# Fitting a helical minibinder to a DUF4440 domain-containing protein

An exposed β-sheet poses a chemical problem: a binder must cover its nonpolar side chains while accommodating the polar and charged groups among them. Here the sheet belonged to a DUF4440 domain-containing protein from Enterobacteriaceae, and the binder had 66 residues and three helices. All structures and binding effects described here were computed, not measured.

Target sequence: MLLEKLIRLECSLHGDMRKDREWLEQILHKEFREITRTGVLVTRTETIECLSAEIDAPTILSSDFKLISVSDNFAILHYRTFNPDGSRTSLRSSCWERFDNDQWKLVFHQGTPESKES

Starting binder: SRQEVFDHLSEYWNVQHLRVLLGYVQRRRKEFKRDGSKDAKKRDREFGAFQQIRELVIAIKLKQMQ

Predicted structure:
């Protein structure tokens, strides 16, 4: 199922595969950009260098995945992330595009803090 | 669906997010127009799909800048 496939691809950037530069170069589109929780625009090269340089990435949990299909070849994956203690909750959206041989590549990512009264 | 996309972008994306996506979509549309592929119908379908995305993003972006 596409949802499950895109969740696996998205979560590969949260786990050990993020240290594999070859993997990052495969799944990040050549024009990939992201906008961070603080509104900073980050290029593909900067994202790869940041992820591949992490020695002890903090654990991040994710939930509430929702797929919004724009076309057969372009989809938005929306979800929530948070620390194990429930702090730093963020709402995230990723744009995934399908290329030849059913290869999906990440073309855009954004995250925003989710405010919660506690 | 088109309505689901509109609702999602309107609720969760800001102008900066939409501006970056618009730039990407516009570049992809140009690539489909310049693509010399053998399957002209497939090329036209891909162009049309990105054209629809472009129109939706522009409409939402303008609404958010009011």
């Amino acid at each position: 199922m596409l949802l499950e496939k895109l969740i696996r691809l998205e979560c590969s950037l949260h786990g050990d595969m993020r240290k594999d530069r070859e993997w990052l170069e495969q799944i990040l589109h050549k024009e990939f950009r992201e906008i961070t929780r603080t509104g900073v625009l980050v290029t593909r090269t900067e994202t790869i260098e940041c992820l591949s340089a992490e020695i002890d990435a903090p654990t991040i949990l994710s939930s509430d995945f929702k797929l919004i299909s724009v076309s057969d070849n372009f989809a938005i994956l929306h979800y929530r992330t948070f620390n194990p203690d429930g702090s730093r909750t963020s709402l995230r959206s990723s744009c995934w595009e399908r290329f030849d041989n059913d290869q999906w590549k990440l073309v855009f990512h954004q995250g925003t803090p989710e405010s919660k009264e506690s | 669906s088109r309505q689901e996309v509109f609702d999602h972008l309107s609720e969760y994306w800001n102008v900066q997010h939409l501006r970056v996506l618009l730039g990407y979509v516009q570049r992809r549309r140009k690539e489909f127009k310049r693509d010399g592929s053998k399957d002209a119908k497939k090329r036209d379908r891909e162009f049309g799909a990105f054209q629809q995305i472009r129109e939706l993003v522009i409409a939402i972006k303008l609404k958010q800048m009011q």

Each trial made one binder mutation in the parent sequence, meaning the best design up to that point.

## The central sheet and its flank

The first trial changed H to Q at position 17, and weaker binding was computed. The histidine, in helix 2, had rested against target I35, F108 and Q110. Glutamine kept I35 and hydrogen-bonded to Q110 but lost F108, while binder Y12 lost its backbone hydrogen bond to target Q110. A ring may suit this partly aromatic surface better than a flexible amide.

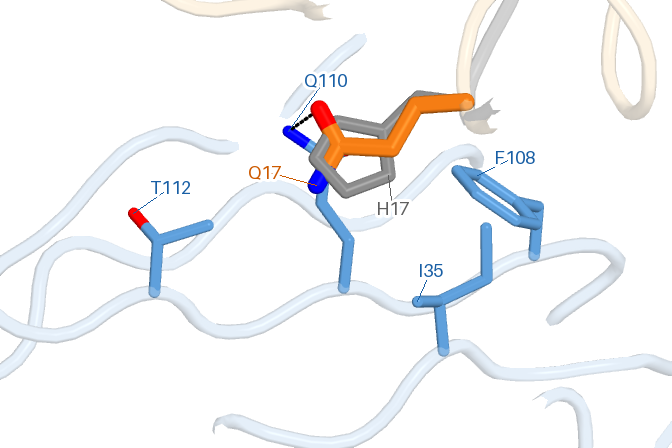
H to Q at position 17, with the old side chain gray, the new one orange, and target I35, F108, Q110 and T112 blue. Only one of the repeated predictions is pictured each time, with dashes for its possible hydrogen bonds; a bond that most other predictions lack is treated as absent in the text.

For A to Y at position 49, the predicted affinity held steady. Alanine in helix 3 had only grazed target S71, whereas tyrosine lay against S71, N73, F74 and E97 and hydrogen-bonded to E97. Losses nearby may have offset these gains: binder E46 gave up its hydrogen bond to target N73, and binder F50 left target F74.

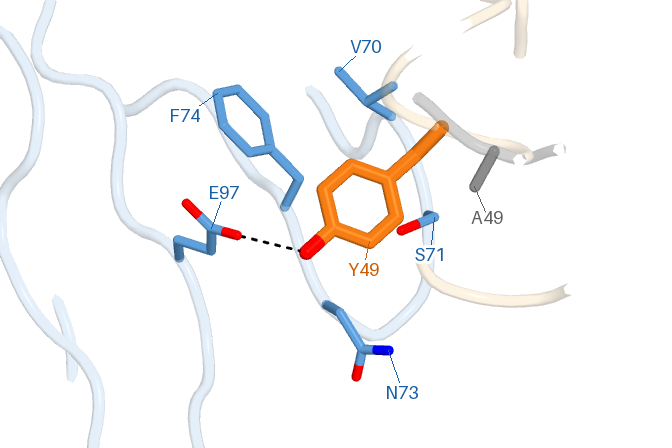
A to Y at position 49, with target S71, N73, F74 and E97.

Relative to the parent sequence, Y to E at position 24 greatly weakened the modelled association. This helix 2 tyrosine had contacted target H29, E31 and V107 and hydrogen-bonded to E97. The variant could not be placed reliably, so its contacts were unknown. Plausibly, it suffered both from losing the ring and from bringing negative charge near two target glutamates.

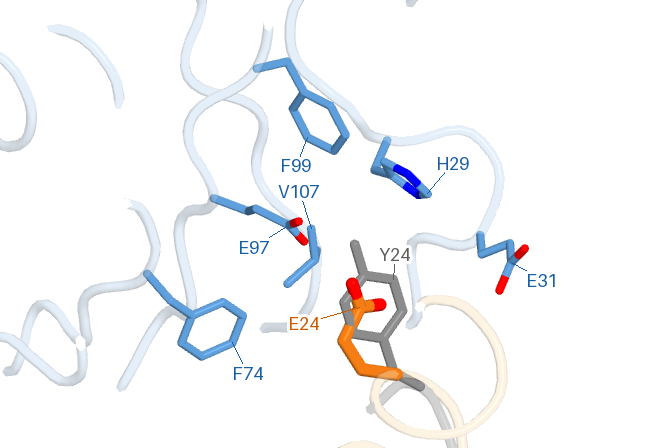
Y to E at position 24, laid onto the parent's pose, with target H29, E31, E97 and V107.

## Helices 1 and 3

With V to H at position 5, much weaker binding was computed. Valine in helix 1 had nestled against target I68 and V70; histidine only brushed I68, and the binder adopted a different pose. The larger, more polar ring probably fitted this aliphatic patch poorly.

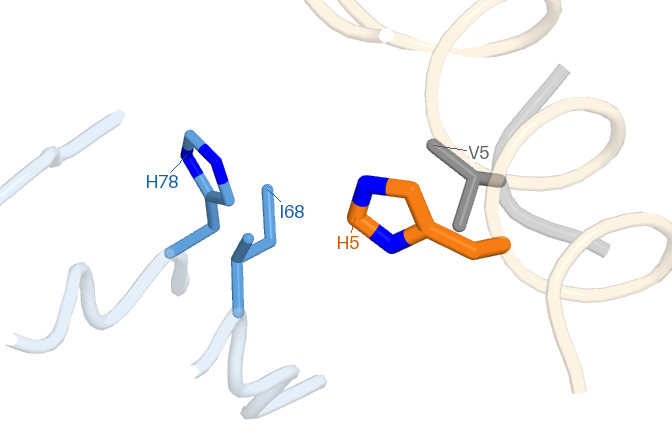
V to H at position 5, with the parent laid onto the new pose beside target I68 and H78.

For Q to E at position 52, the predicted affinity improved greatly, and the variant became the parent sequence. Neither residue made a lasting target contact from this helix 3 position. Elsewhere, binder K42 gained a salt bridge to target D72, binder R43 a hydrogen bond to target N73, and binder L21 contact with target F108. Binder F50 lost target E97, and binder I53 lost target V70 and F74. The new charge may have altered how helix 3 settled, but no direct contact explained the gain.

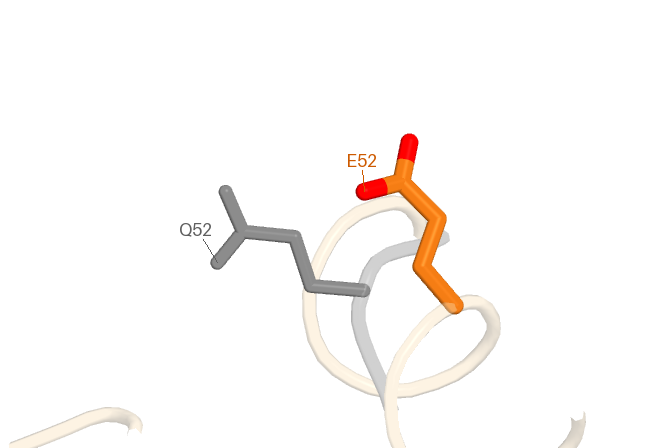
Q to E at position 52, with the parent laid onto the new pose and no target residue close enough to draw.

Changing Y to T at position 12 sharply weakened the modelled association. The helix 1 tyrosine had covered target H78 and L91 and made a backbone hydrogen bond to Q110, whereas threonine touched only T112. The pose shifted, and binder H8 lost target I68 and I76. Threonine was probably too short to replace the ring, and new contacts with target K66 and S69 apparently did not compensate.

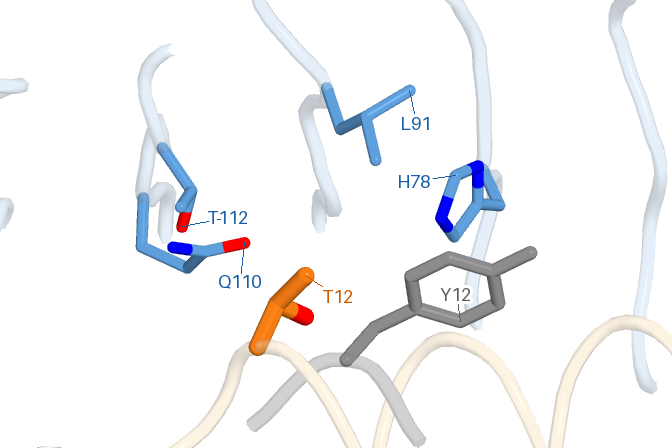
Y to T at position 12, with target H78, L91, Q110 and T112.

Much weaker binding was computed for V to R at position 5. Valine's contact with target V70 gave way to glancing contacts with L67 and I68. In the shifted pose, binder H8 lost target I68 and I76 and its hydrogen bond to S93. As with histidine, a large polar side chain seemed to displace helix 1.

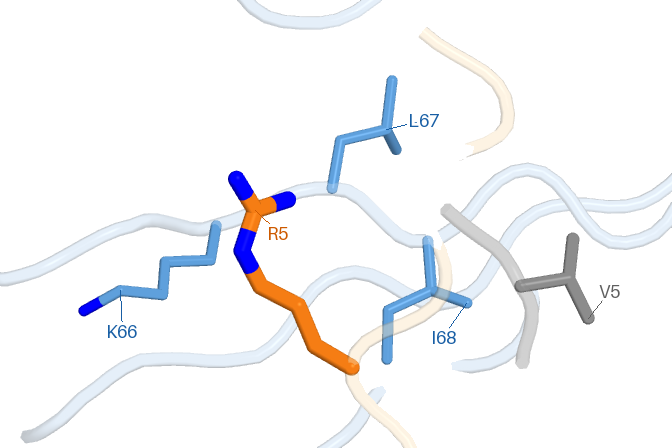
V to R at position 5, with the parent laid onto the new pose beside target K66, L67 and I68.

## The periphery of the interface

For R to K at position 27, the predicted affinity was about the same. Both side chains reached from helix 2 to form a salt bridge with target E31, consistent with their shared positive charge. Arginine was retained.

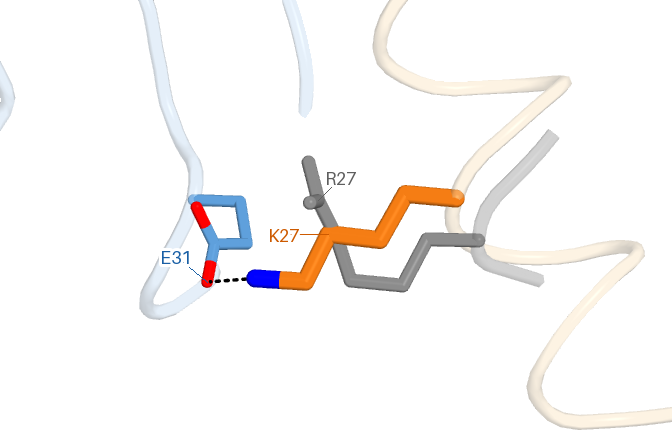
R to K at position 27, with target E31.

Relative to the parent sequence, R to L at position 54 strengthened the modelled association, and it was carried forward alongside E52. Neither side chain in helix 3 steadily touched the target, although binder L21 moved from target F108 to C95. The same switch had accompanied lysine at position 27 without benefit, so the contacts left this improvement unexplained.

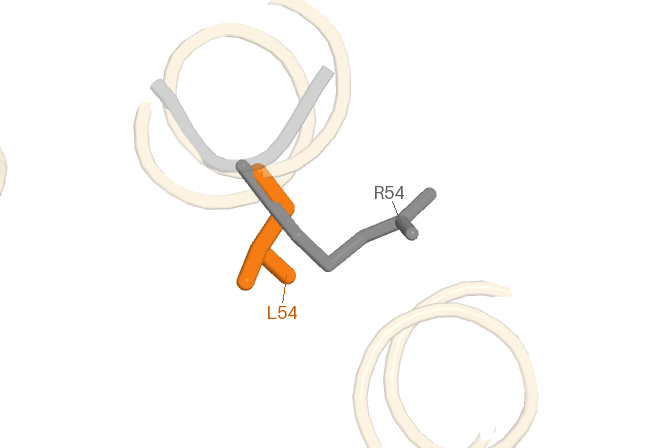
R to L at position 54, with no target residue close enough to draw.

With F to Y at position 32, computed binding was essentially unaltered. Phenylalanine in helix 2 had scarcely reached target E97; tyrosine hydrogen-bonded to it, and binder R43 gained a salt bridge to the same residue. Such polar bonds may only repay the cost of displacing water.

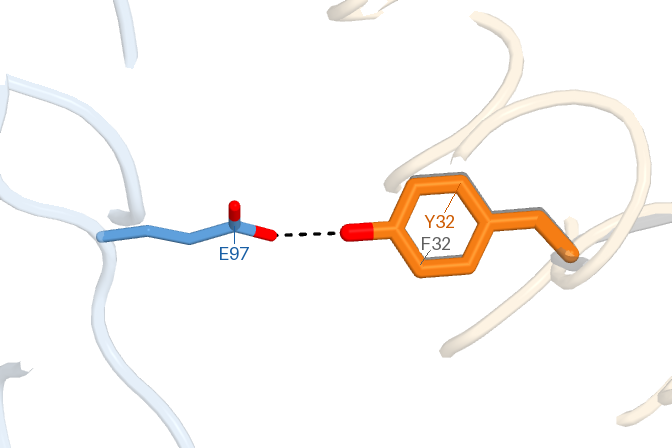
F to Y at position 32, with target E97.

For V to A at position 5, the predicted affinity held steady. Alanine only skimmed target I68 and V70, loosening valine's contact with V70, while binder S1 gained a backbone hydrogen bond with target S69. Together with the histidine and arginine trials, this suggested that staying small and nonpolar mattered more here than close packing.

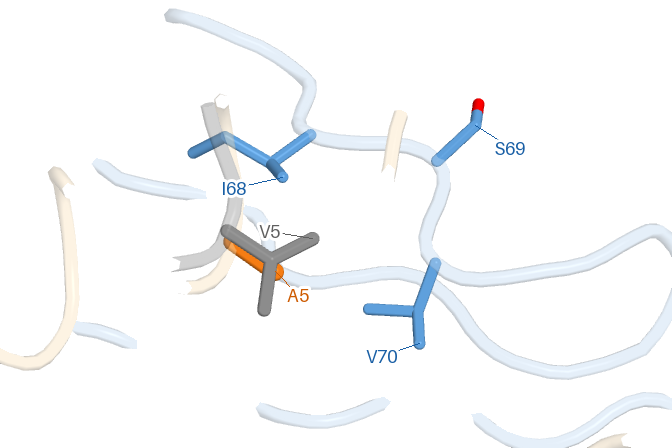
V to A at position 5, with target I68, S69 and V70.

## The acidic rim and the outer strands

Changing R to F at position 27 did not appreciably alter the modelled association. Phenylalanine still lay against target E31 but could not form the salt bridge. Either that bridge contributed little, or gains elsewhere, including one between binder R43 and target E97, made up for it.

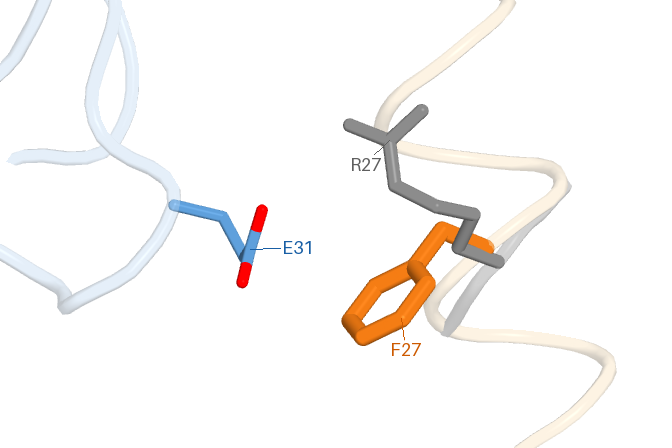
R to F at position 27, with target E31.

Similar binding was computed for E to V at position 31. The binder's glutamate in helix 2 had sat near the target's own E31, and valine made no persistent contact. Removing the like charge brought no evident benefit, perhaps because water already screened it.

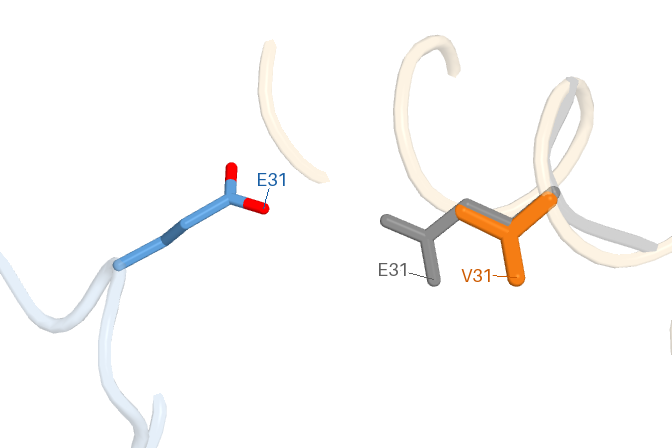
E to V at binder position 31, with target E31.

For Q to K at position 16, the predicted affinity stayed level. Lysine preserved this helix 2 position's contact with target I35 and added a hydrogen bond to the backbone of G39. Its methylene groups probably served much as glutamine's had.

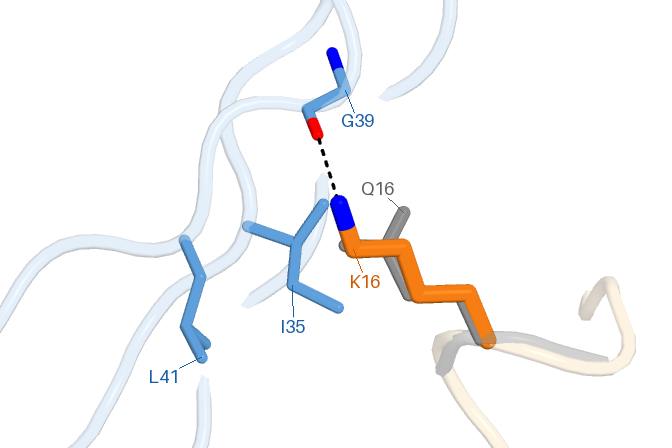
Q to K at position 16, with target I35, G39 and L41.

Relative to the parent sequence, R to I at position 28 left the modelled association about the same. Arginine in helix 2 had formed a salt bridge with target E97 and leaned on F99, whereas isoleucine hardly reached E97. This ion pair therefore appeared dispensable.

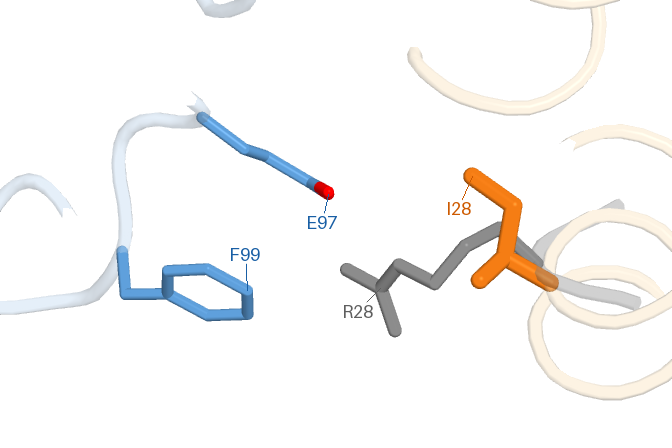
R to I at position 28, with target E97 and F99.

With R to G at position 27, computed binding was little changed. Glycine lost the contact with target E31, while binder Q16 gained a hydrogen bond to the backbone of target G39 and binder V20 reached target L41. Tolerance of lysine, phenylalanine and glycine implied that position 27 required neither charge nor bulk.

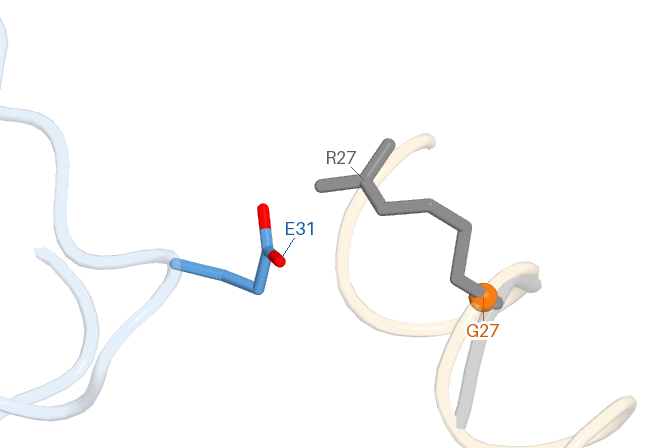
R to G at position 27, with target E31.

For E to R at position 46, the predicted affinity held steady. Arginine in helix 3 still touched target S71 but lost glutamate's hydrogen bonds to S71 and N73. A new salt bridge between binder R43 and target E97 may have compensated.

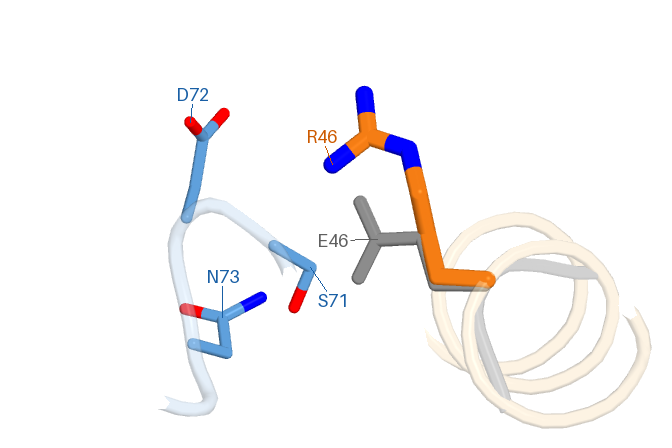
E to R at position 46, with target S71, D72 and N73.

Changing Q to F at position 16 made no clear difference to the modelled association. The ring kept target I35 and added L41, but binder H17 lost target F108, so one packing contact may simply have replaced another.

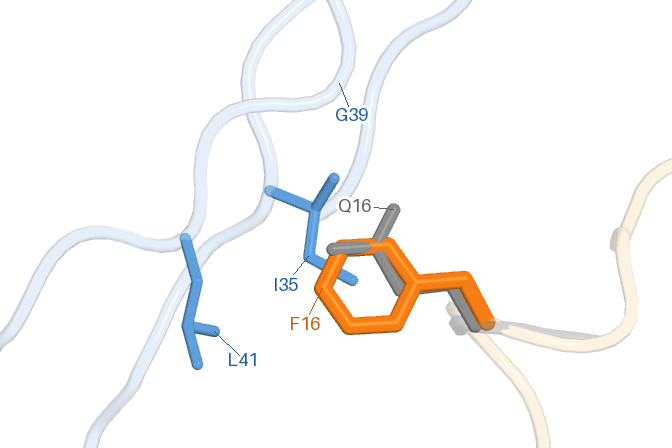
Q to F at position 16, with target I35, G39 and L41.

## The whole interface

The best design carried Q to E at position 52 and R to L at position 54. It was predicted to bind far better than the starting binder, with a confidently modelled interface.

Final binder: SRQEVFDHLSEYWNVQHLRVLLGYVQRRRKEFKRDGSKDAKKRDREFGAFQEILELVIAIKLKQMQ

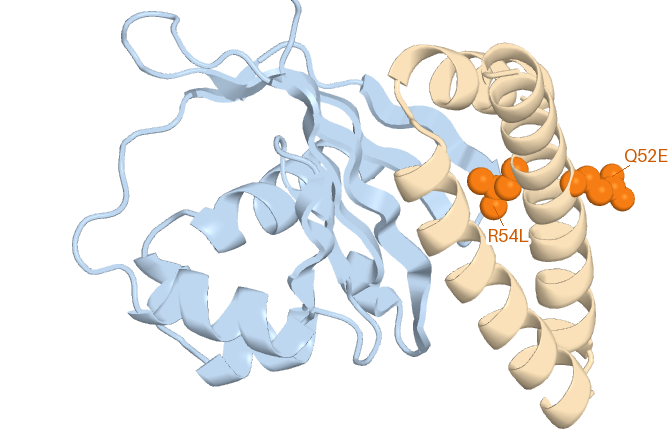
The final complex, with the target pale blue, the binder pale orange, and binder E52 and L54 as orange spheres.

The predictions favored keeping three binder rings against the target: Y12 on target H78 and L91, H17 on target I35, F108 and Q110, and Y24 among target H29, E31, E97 and V107. Each was tested against only one replacement. Position 5 favored a small nonpolar residue, valine or alanine, beside target V70. Binder H8, W13, V20, F47 and F50 also covered the sheet but were never mutated. Away from direct contact, glutamate at 52 and leucine at 54 were preferred.

Binder positions 16, 27, 28, 31, 32, 46 and 49 tolerated the single changes tried, and extra contacts there brought no clear predicted gain. The changes to avoid, on these predictions, were large polar residues at position 5, smaller polar replacements for the three rings, and in particular glutamate at position 24 beside the target's acidic rim.